A minibinder for a biotin attachment protein from Micrococcaceae

Our target was a biotin attachment protein from Micrococcaceae, or possibly a single domain of it.

The target sequence: MSEILFPVLSEKNLEAGGTVATWFAPGRHRSGQDELIAELAVDKVDMEITAPEARTLTHLVEEGAIVKQQTVIATIG

The starting binder, a miniprotein of 89 residues: MSEEEIRRNASEIFDALKIEDEDVREKRFRRFAQILKYAETLGEILYMARAVFRSAKRYADKGVTEEQYERAERLLERLVRVLIRLYLQ

Computed backbone of the complex, before any changes:
Amino acid sequence: MSEILFPVLSEKNLEAGGTVATWFAPGRHRSGQDELIAELAVDKVDMEITAPEARTLTHLVEEGAIVKQQTVIATIG
Amino acid sequence: MSEEEIRRNASEIFDALKIEDEDVREKRFRRFAQILKYAETLGEILYMARAVFRSAKRYADKGVTEEQYERAERLLERLVRVLIRLYLQ
């Protein structure tokens, strides 16, 4: 089981974060490796999250959630 | 080709939302197209298509009217029917 984290945005501001703007893949979906699964919004910039493995996706946060960097937002396993 | 049919339908959605940025359009087209590769059920096709549409709406021009949003939703319904047909082939 692998954890998917909101990426590091700032090493100086530990409270940096953004939102999970869109889940492209539903929870419990069997993700393909490199499948686009989420879009994160950080200020005016979108960041894409792809599946690191071909396994079952589980969301840990809801679409629209405000999330700090390095928070676990999903698992693949 | 199935990819071309998806592109044509997606382009109409982007036109209705007045999305002119080619990078935004191309990325959303690719997201629609990948649905056939990764969806495992008809429910997932619906979910994923609606997700790409929600993402596209974030890039809609500020001048887009409620009528134009409703037209874009009807075009999404058409694209969903195309995706389901291609999936079941």

The site spanned several strands and loops of the target. Its aromatic Phe24 lay among Trp23, Ala25, Pro26 and Leu36. Glu39, Asp46 and Glu48 supplied negative charge, as did Glu63, and the stretch from His29 to Glu35 offered both side chains and backbone. The starting binder faced this surface with its second and third helices.

All the structures and effects on binding that follow were computed predictions, presumably reasonable guesses, and none was measured. A script chose the mutations, and each trial was built on and compared with the best design so far, which I will call the working design. Mutations always refer to the binder.

Trial 1. We began with Tyr38Phe/Ala51Leu, in the second and third helices, and the pair came out far behind in the prediction. Tyr38 had rested against the target's Gly32 and Glu35, and Ala51 against its Phe24. The variant could not be placed on the target with any confidence, so there were no new contacts to read. Leucine may have been too bulky beside Phe24, or the tyrosine hydroxyl may have mattered, but this trial could not separate the two. The starting binder remained the working design.

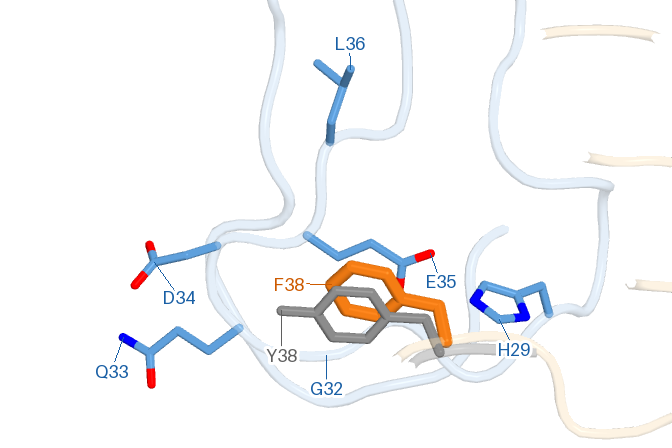
Tyr38Phe near the target's Gly32 and Glu35, with the variant overlaid on the earlier pose, the old side chain in gray, the new one in orange and target residues in blue. These views use one predicted model apiece and draw its polar contacts as dashes; the description keeps to bonds found in a majority of the models.

Trial 2. Arg54Trp, in the third helix, was expected to hurt, and it was dropped. The arginine had formed a salt bridge with the target's Glu63, whereas the tryptophan only grazed that residue, Ala21 and Thr22. The binder's Lys27 picked up a salt bridge with the target's Glu48, evidently without making up the difference. A large ring seemed a poor exchange for a charge pair when it found so little surface to lie on.

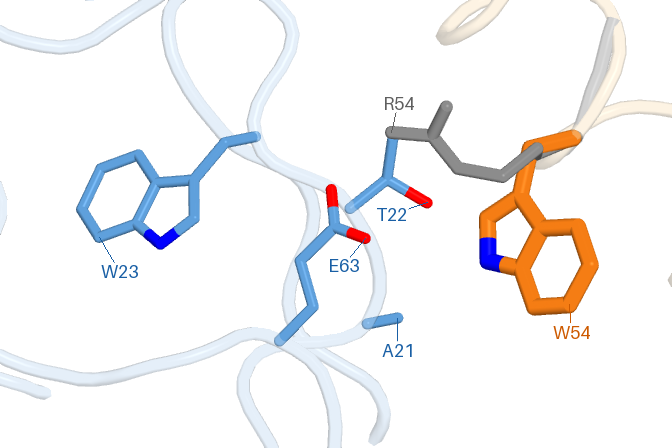
Arg54Trp with the target's Ala21, Thr22, Trp23 and Glu63.

Trial 3. With Ala39Arg, in the loop between the second and third helices, the modelled interface deteriorated. Neither residue made lasting contact with the target, and the changes appeared elsewhere. The binder's Tyr47 lost its hydrogen bond to the backbone of the target's Trp23, and the binder's Met48 came away from the target's His29. Perhaps the long side chain disturbed the loop and shifted the helix that followed it. The alanine stayed.

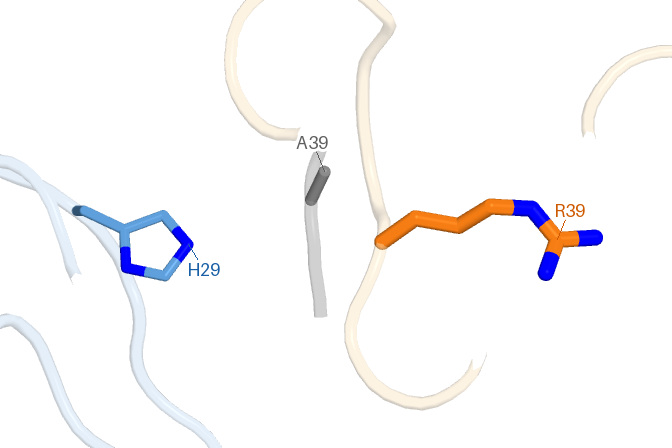
Ala39Arg and the target's His29.

Trial 4. Next came Glu40Arg/Glu44Asp, in that same loop and early in the third helix, and the prediction was essentially unchanged. Glu40 had only brushed the target's Arg30. The new arginine lay against the target's His29 and Arg30 and hydrogen-bonded to the Arg30 backbone, although this brought like charges together. Meanwhile Glu44 had packed against His29 and hydrogen-bonded to it, and the shorter aspartate hardly reached His29 or the nearby Pro26. A gain and a loss might have cancelled, or neither might have mattered much. The pair was not kept.

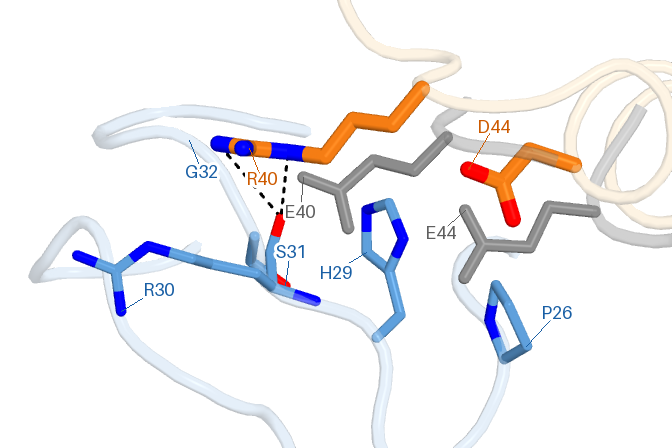
Glu40Arg/Glu44Asp beside the target's Pro26, His29 and Arg30.

Trial 5. Glu40Arg on its own came out ahead in the prediction and gave us a new working design. Again the arginine packed against the target's Arg30 and hydrogen-bonded to its backbone. Charge alone would have argued for keeping a glutamate there, but the glutamate had scarcely engaged, and a backbone contact was apparently worth more. The comparison also suggested that shortening the binder's Glu44 had cancelled this benefit in the previous trial.

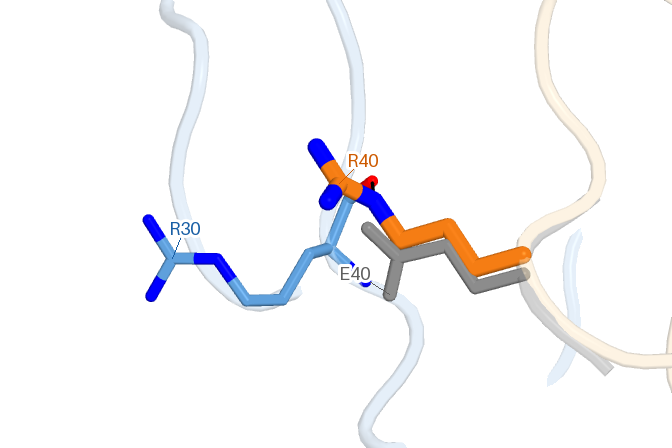
Glu40Arg and the target's Arg30.

Trial 6. At the same loop position, Arg40Asn made the modelled interface improve, and it was carried forward. The asparagine kept the hydrogen bond to the backbone of the target's Arg30 and added one to His29. It gave up the packing against Arg30, but it also removed the close approach of positive charges. An amide can both donate and accept hydrogen bonds while staying neutral, which plausibly suited this target loop better than either charged residue had.

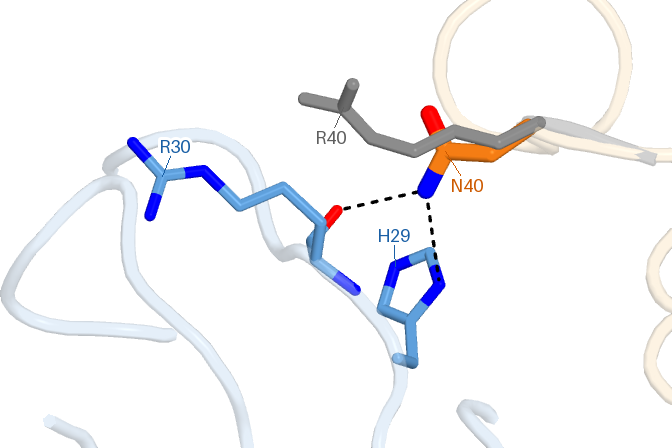
Arg40Asn with the target's His29 and Arg30.

Trial 7. Tyr38Leu, at the end of the second helix, fell behind the working design in the prediction. The tyrosine had covered the target's Gly32 and Glu35, while the leucine kept Glu35 and touched Phe24 in place of Gly32. Glycine leaves the backbone exposed, and a flat ring can lie closely against it. A branched, wholly nonpolar side chain was probably a poorer match for that surface, even with a new hydrophobic neighbour. We kept the tyrosine.

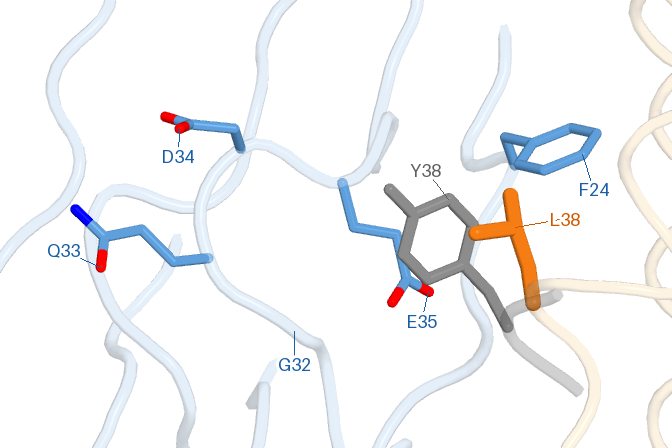
Tyr38Leu with the target's Phe24 and the stretch from Gly32 to Glu35.

Trial 8. Lys27Asn, in the second helix, was expected to make no real difference. The lysine had made only glancing contact with the target's Glu48, and the asparagine formed a hydrogen bond to it. The binder's Ser55 also settled against the target's Thr22. Such additions can look like progress, but a hydrogen bond near the edge of an interface competes with water and may yield very little. The mutation was not adopted.

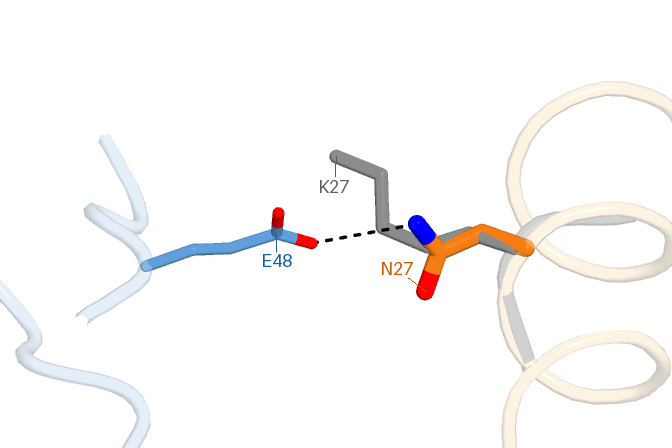
Lys27Asn and the target's Glu48.

Trial 9. Under Glu44Ser, in the third helix, the modelled interface deteriorated sharply. The glutamate had lain along the target's Pro26 and His29 and hydrogen-bonded to the histidine, and the serine held no lasting contact at all. The binder's Tyr47 gained some packing against the target's Phe24, which did not rescue the variant. Together with the aspartate seen earlier, this pointed to reach: glutamate seemed long enough both to pack and to deliver its carboxylate to His29. Glu44 stayed.

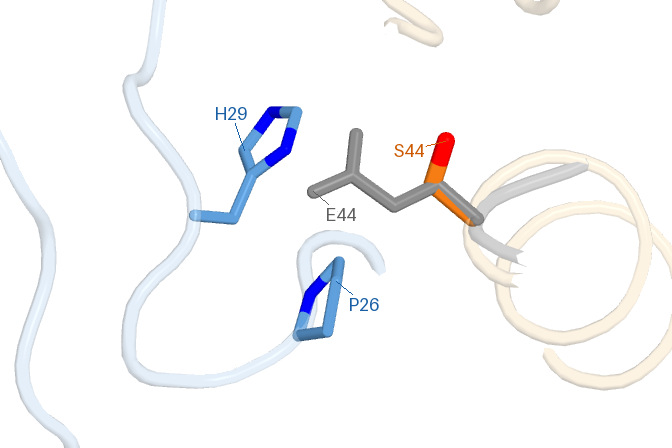
Glu44Ser with the target's Pro26 and His29.

Trial 10. Tyr38Trp/Tyr59Lys, in the second and third helices, was expected to help, and both mutations entered the working design. The tryptophan lay on the target's Gly32 and Glu35, as the tyrosine had, but with a broader ring. At binder position 59, a hydrogen bond to the target's Asp46 became a salt bridge, adding positive charge opposite an acidic patch. Either change was chemically reasonable, and because they arrived together, neither could be given the credit.

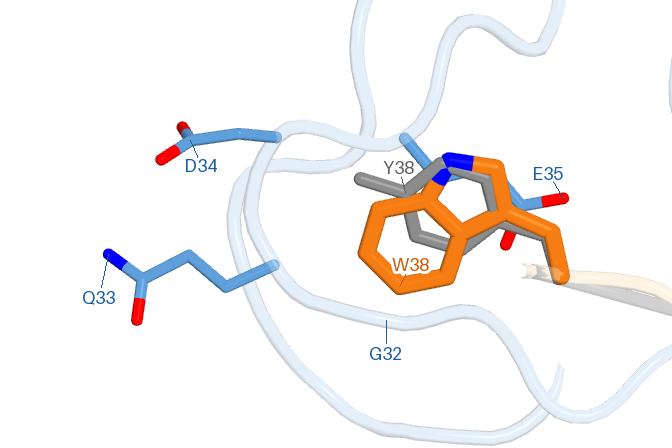
Tyr38Trp against the target's Gly32, Gln33, Asp34 and Glu35.

Trial 11. Glu12Ala, in the first helix, came out level in the prediction. Neither the glutamate nor the alanine engaged the target. Alanine sits comfortably in a helix, and removing a charge away from the site apparently left the interface alone. The working design did not change.

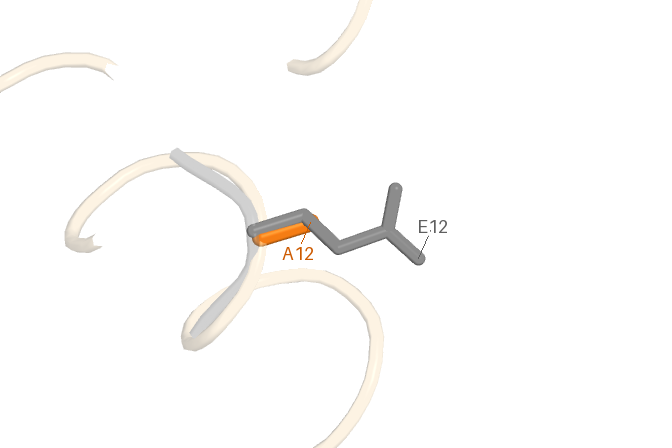
Glu12Ala, with no target residue close enough to be drawn.

Trial 12. We returned to the second helix with Trp38Phe, which was expected to hurt and was set aside. The phenylalanine still packed against the target's Gly32 and Glu35. Farther off, the binder's Arg58 lost its salt bridge with the target's Asp46 and instead hydrogen-bonded to Thr22 and the Ala21 backbone. The local contacts did not explain the result. The smaller ring, or its lack of a polar group, may have mattered, as may the shift of Arg58. Tryptophan was favored over phenylalanine here, though that did not establish that it had surpassed tyrosine.

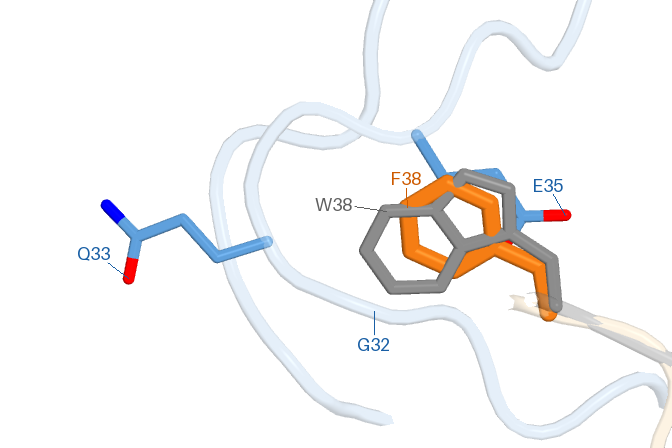
Trp38Phe with the target's Gly32, Gln33 and Glu35.

Trial 13. Val52Pro, in the third helix, landed far behind in the prediction. Both residues packed against the target's Phe24, so the contacts offered no explanation. Proline, however, lacks the backbone amide hydrogen that a helix needs and tends to kink it. Since this helix carried much of the interface, strain within it was the likely cause. The valine was retained.

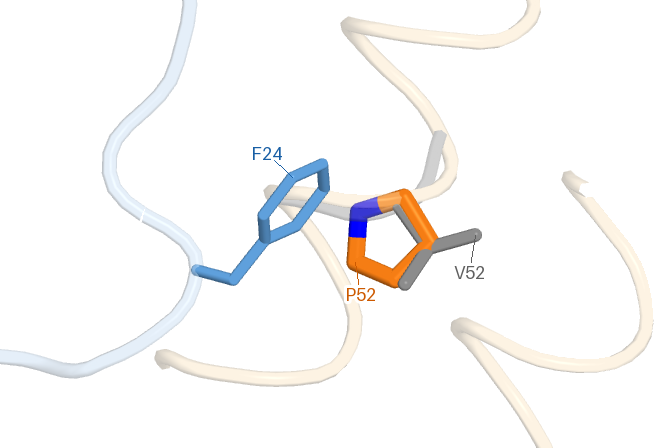
Val52Pro and the target's Phe24.

Trial 14. Tyr47Met/Ser55Leu, both in the third helix, was expected to hurt a great deal. Tyr47 had spread across the target's Phe24, Ala25 and Pro26 and hydrogen-bonded to the Trp23 backbone, and the methionine kept only Pro26. Ser55 had touched Phe24 and hydrogen-bonded to the target's Glu39, whereas the leucine pressed against Thr22 and Glu39 with no polar group to offer.

The losses spread along the binder: Asn40 lost its hydrogen bond to the target's His29, Glu44 left Pro26, and Ala51 left Phe24. The helix seemed to have been unseated, though we could not say which mutation was more responsible. Neither was kept.

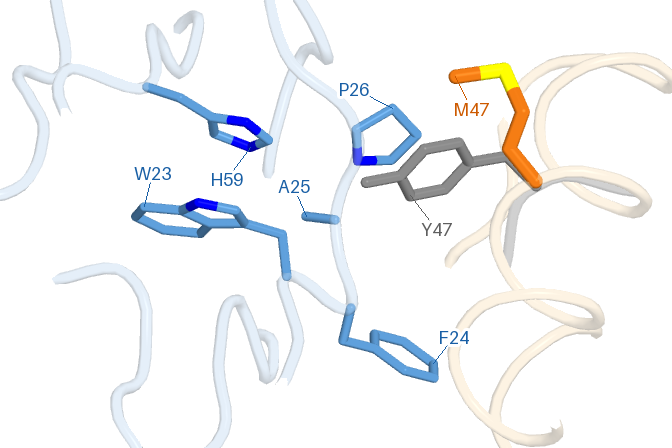
Tyr47Met with the target's Trp23, Phe24, Ala25, Pro26 and His59.

Trial 15. With Ala51Trp, in the third helix, the modelled interface deteriorated severely, and the mutation was discarded. The alanine had sat directly against the target's Phe24, and with tryptophan there the binder had no reliable placement. The simplest reading was that the helix passed so close to Phe24 that only a small side chain fitted. That would also account for the first trial, with leucine at this position, without ruling out a cost from its partner mutation.

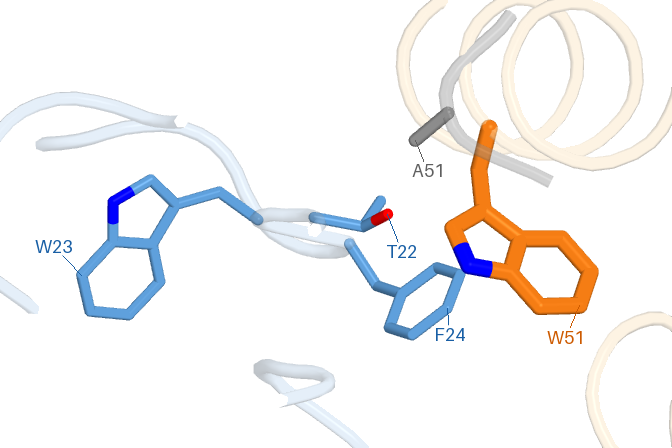
Ala51Trp near the target's Thr22, Trp23 and Phe24, with the variant overlaid on the earlier pose.

Trial 16. Arg28Tyr, in the second helix, left the prediction about where it had been. The arginine's salt bridge with the target's Glu39 gave way to a faint touch from the tyrosine. The binder's Arg58 also traded its salt bridge with the target's Asp46 for a hydrogen bond to Thr22. These losses were tolerated, perhaps because other basic residues of the binder still served the acidic patch. The same Arg58 salt bridge had disappeared with Trp38Phe, so it now looked a weaker explanation for that result. Arg28 remained.

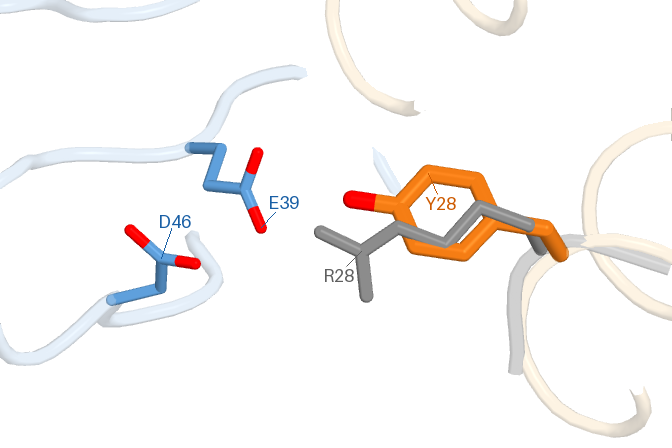
Arg28Tyr with the target's Glu39 and Asp46.

Trial 17. Arg31Gln/Ala51Asp, in the second and third helices, came out far behind in the prediction and was not kept. Arg31 had packed against the target's Phe24 and Leu36 while forming salt bridges with Glu39 and Glu48, and Ala51 had also rested on Phe24. No trustworthy arrangement of the complex emerged for the variant. Glutamine removed charge and reach, while aspartate put a larger, charged group into what seemed a tight hydrophobic spot. Either could have been enough.

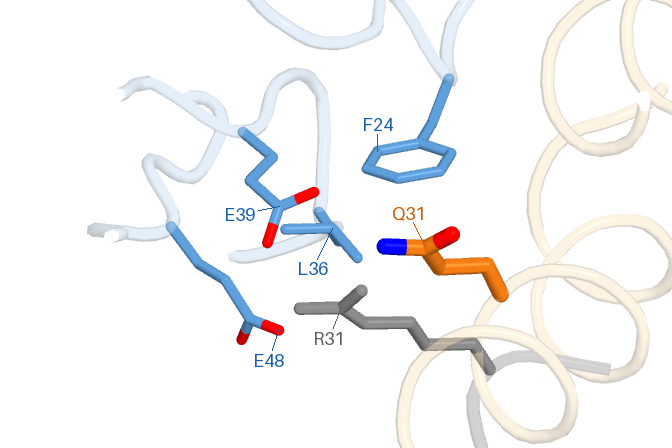
Arg31Gln with the target's Phe24, Leu36, Glu39 and Glu48.

The best design overall was the one reached in trial 10, which differed from the start by Tyr38Trp/Glu40Asn/Tyr59Lys. It came out far ahead of the starting binder in the prediction, and its interface was modelled with confidence.

The final sequence: MSEEEIRRNASEIFDALKIEDEDVREKRFRRFAQILKWANTLGEILYMARAVFRSAKRKADKGVTEEQYERAERLLERLVRVLIRLYLQ

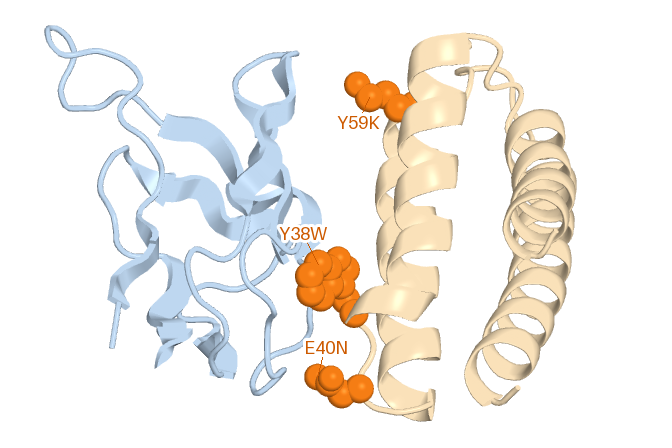
The whole final complex, with the target in pale blue, the binder in pale orange and the side chains that differ from the start as orange spheres.

So what did this target want from a binder? Around its Phe24, the predictions favored a close fit from an unbroken helix, with a small alanine at binder position 51 and valine at 52. The binder's Tyr47 and Ser55 combined packing with hydrogen bonding and its Arg31 combined packing with salt bridges, although these residues were only ever changed alongside another.

Along the target's loop from Pro26 to Glu35, the predictions favored a full-length glutamate at binder position 44, a neutral hydrogen-bonding asparagine at 40, and a broad aromatic ring with a polar group, tryptophan or tyrosine, at 38. Opposite the target's acidic residues they favored keeping Arg54 for Glu63, while the binder's Arg31, Arg58 and Lys59 met the patch of Glu39, Asp46 and Glu48. Binder positions 12, 27 and 28 tolerated the substitutions tried.

The things to avoid, as far as the predictions went, were bulk at binder position 51, proline in the third helix, a shorter side chain at 44, leucine or phenylalanine at 38, arginine at 39, and giving up the hydroxyl-bearing residues at 47 and 55 together.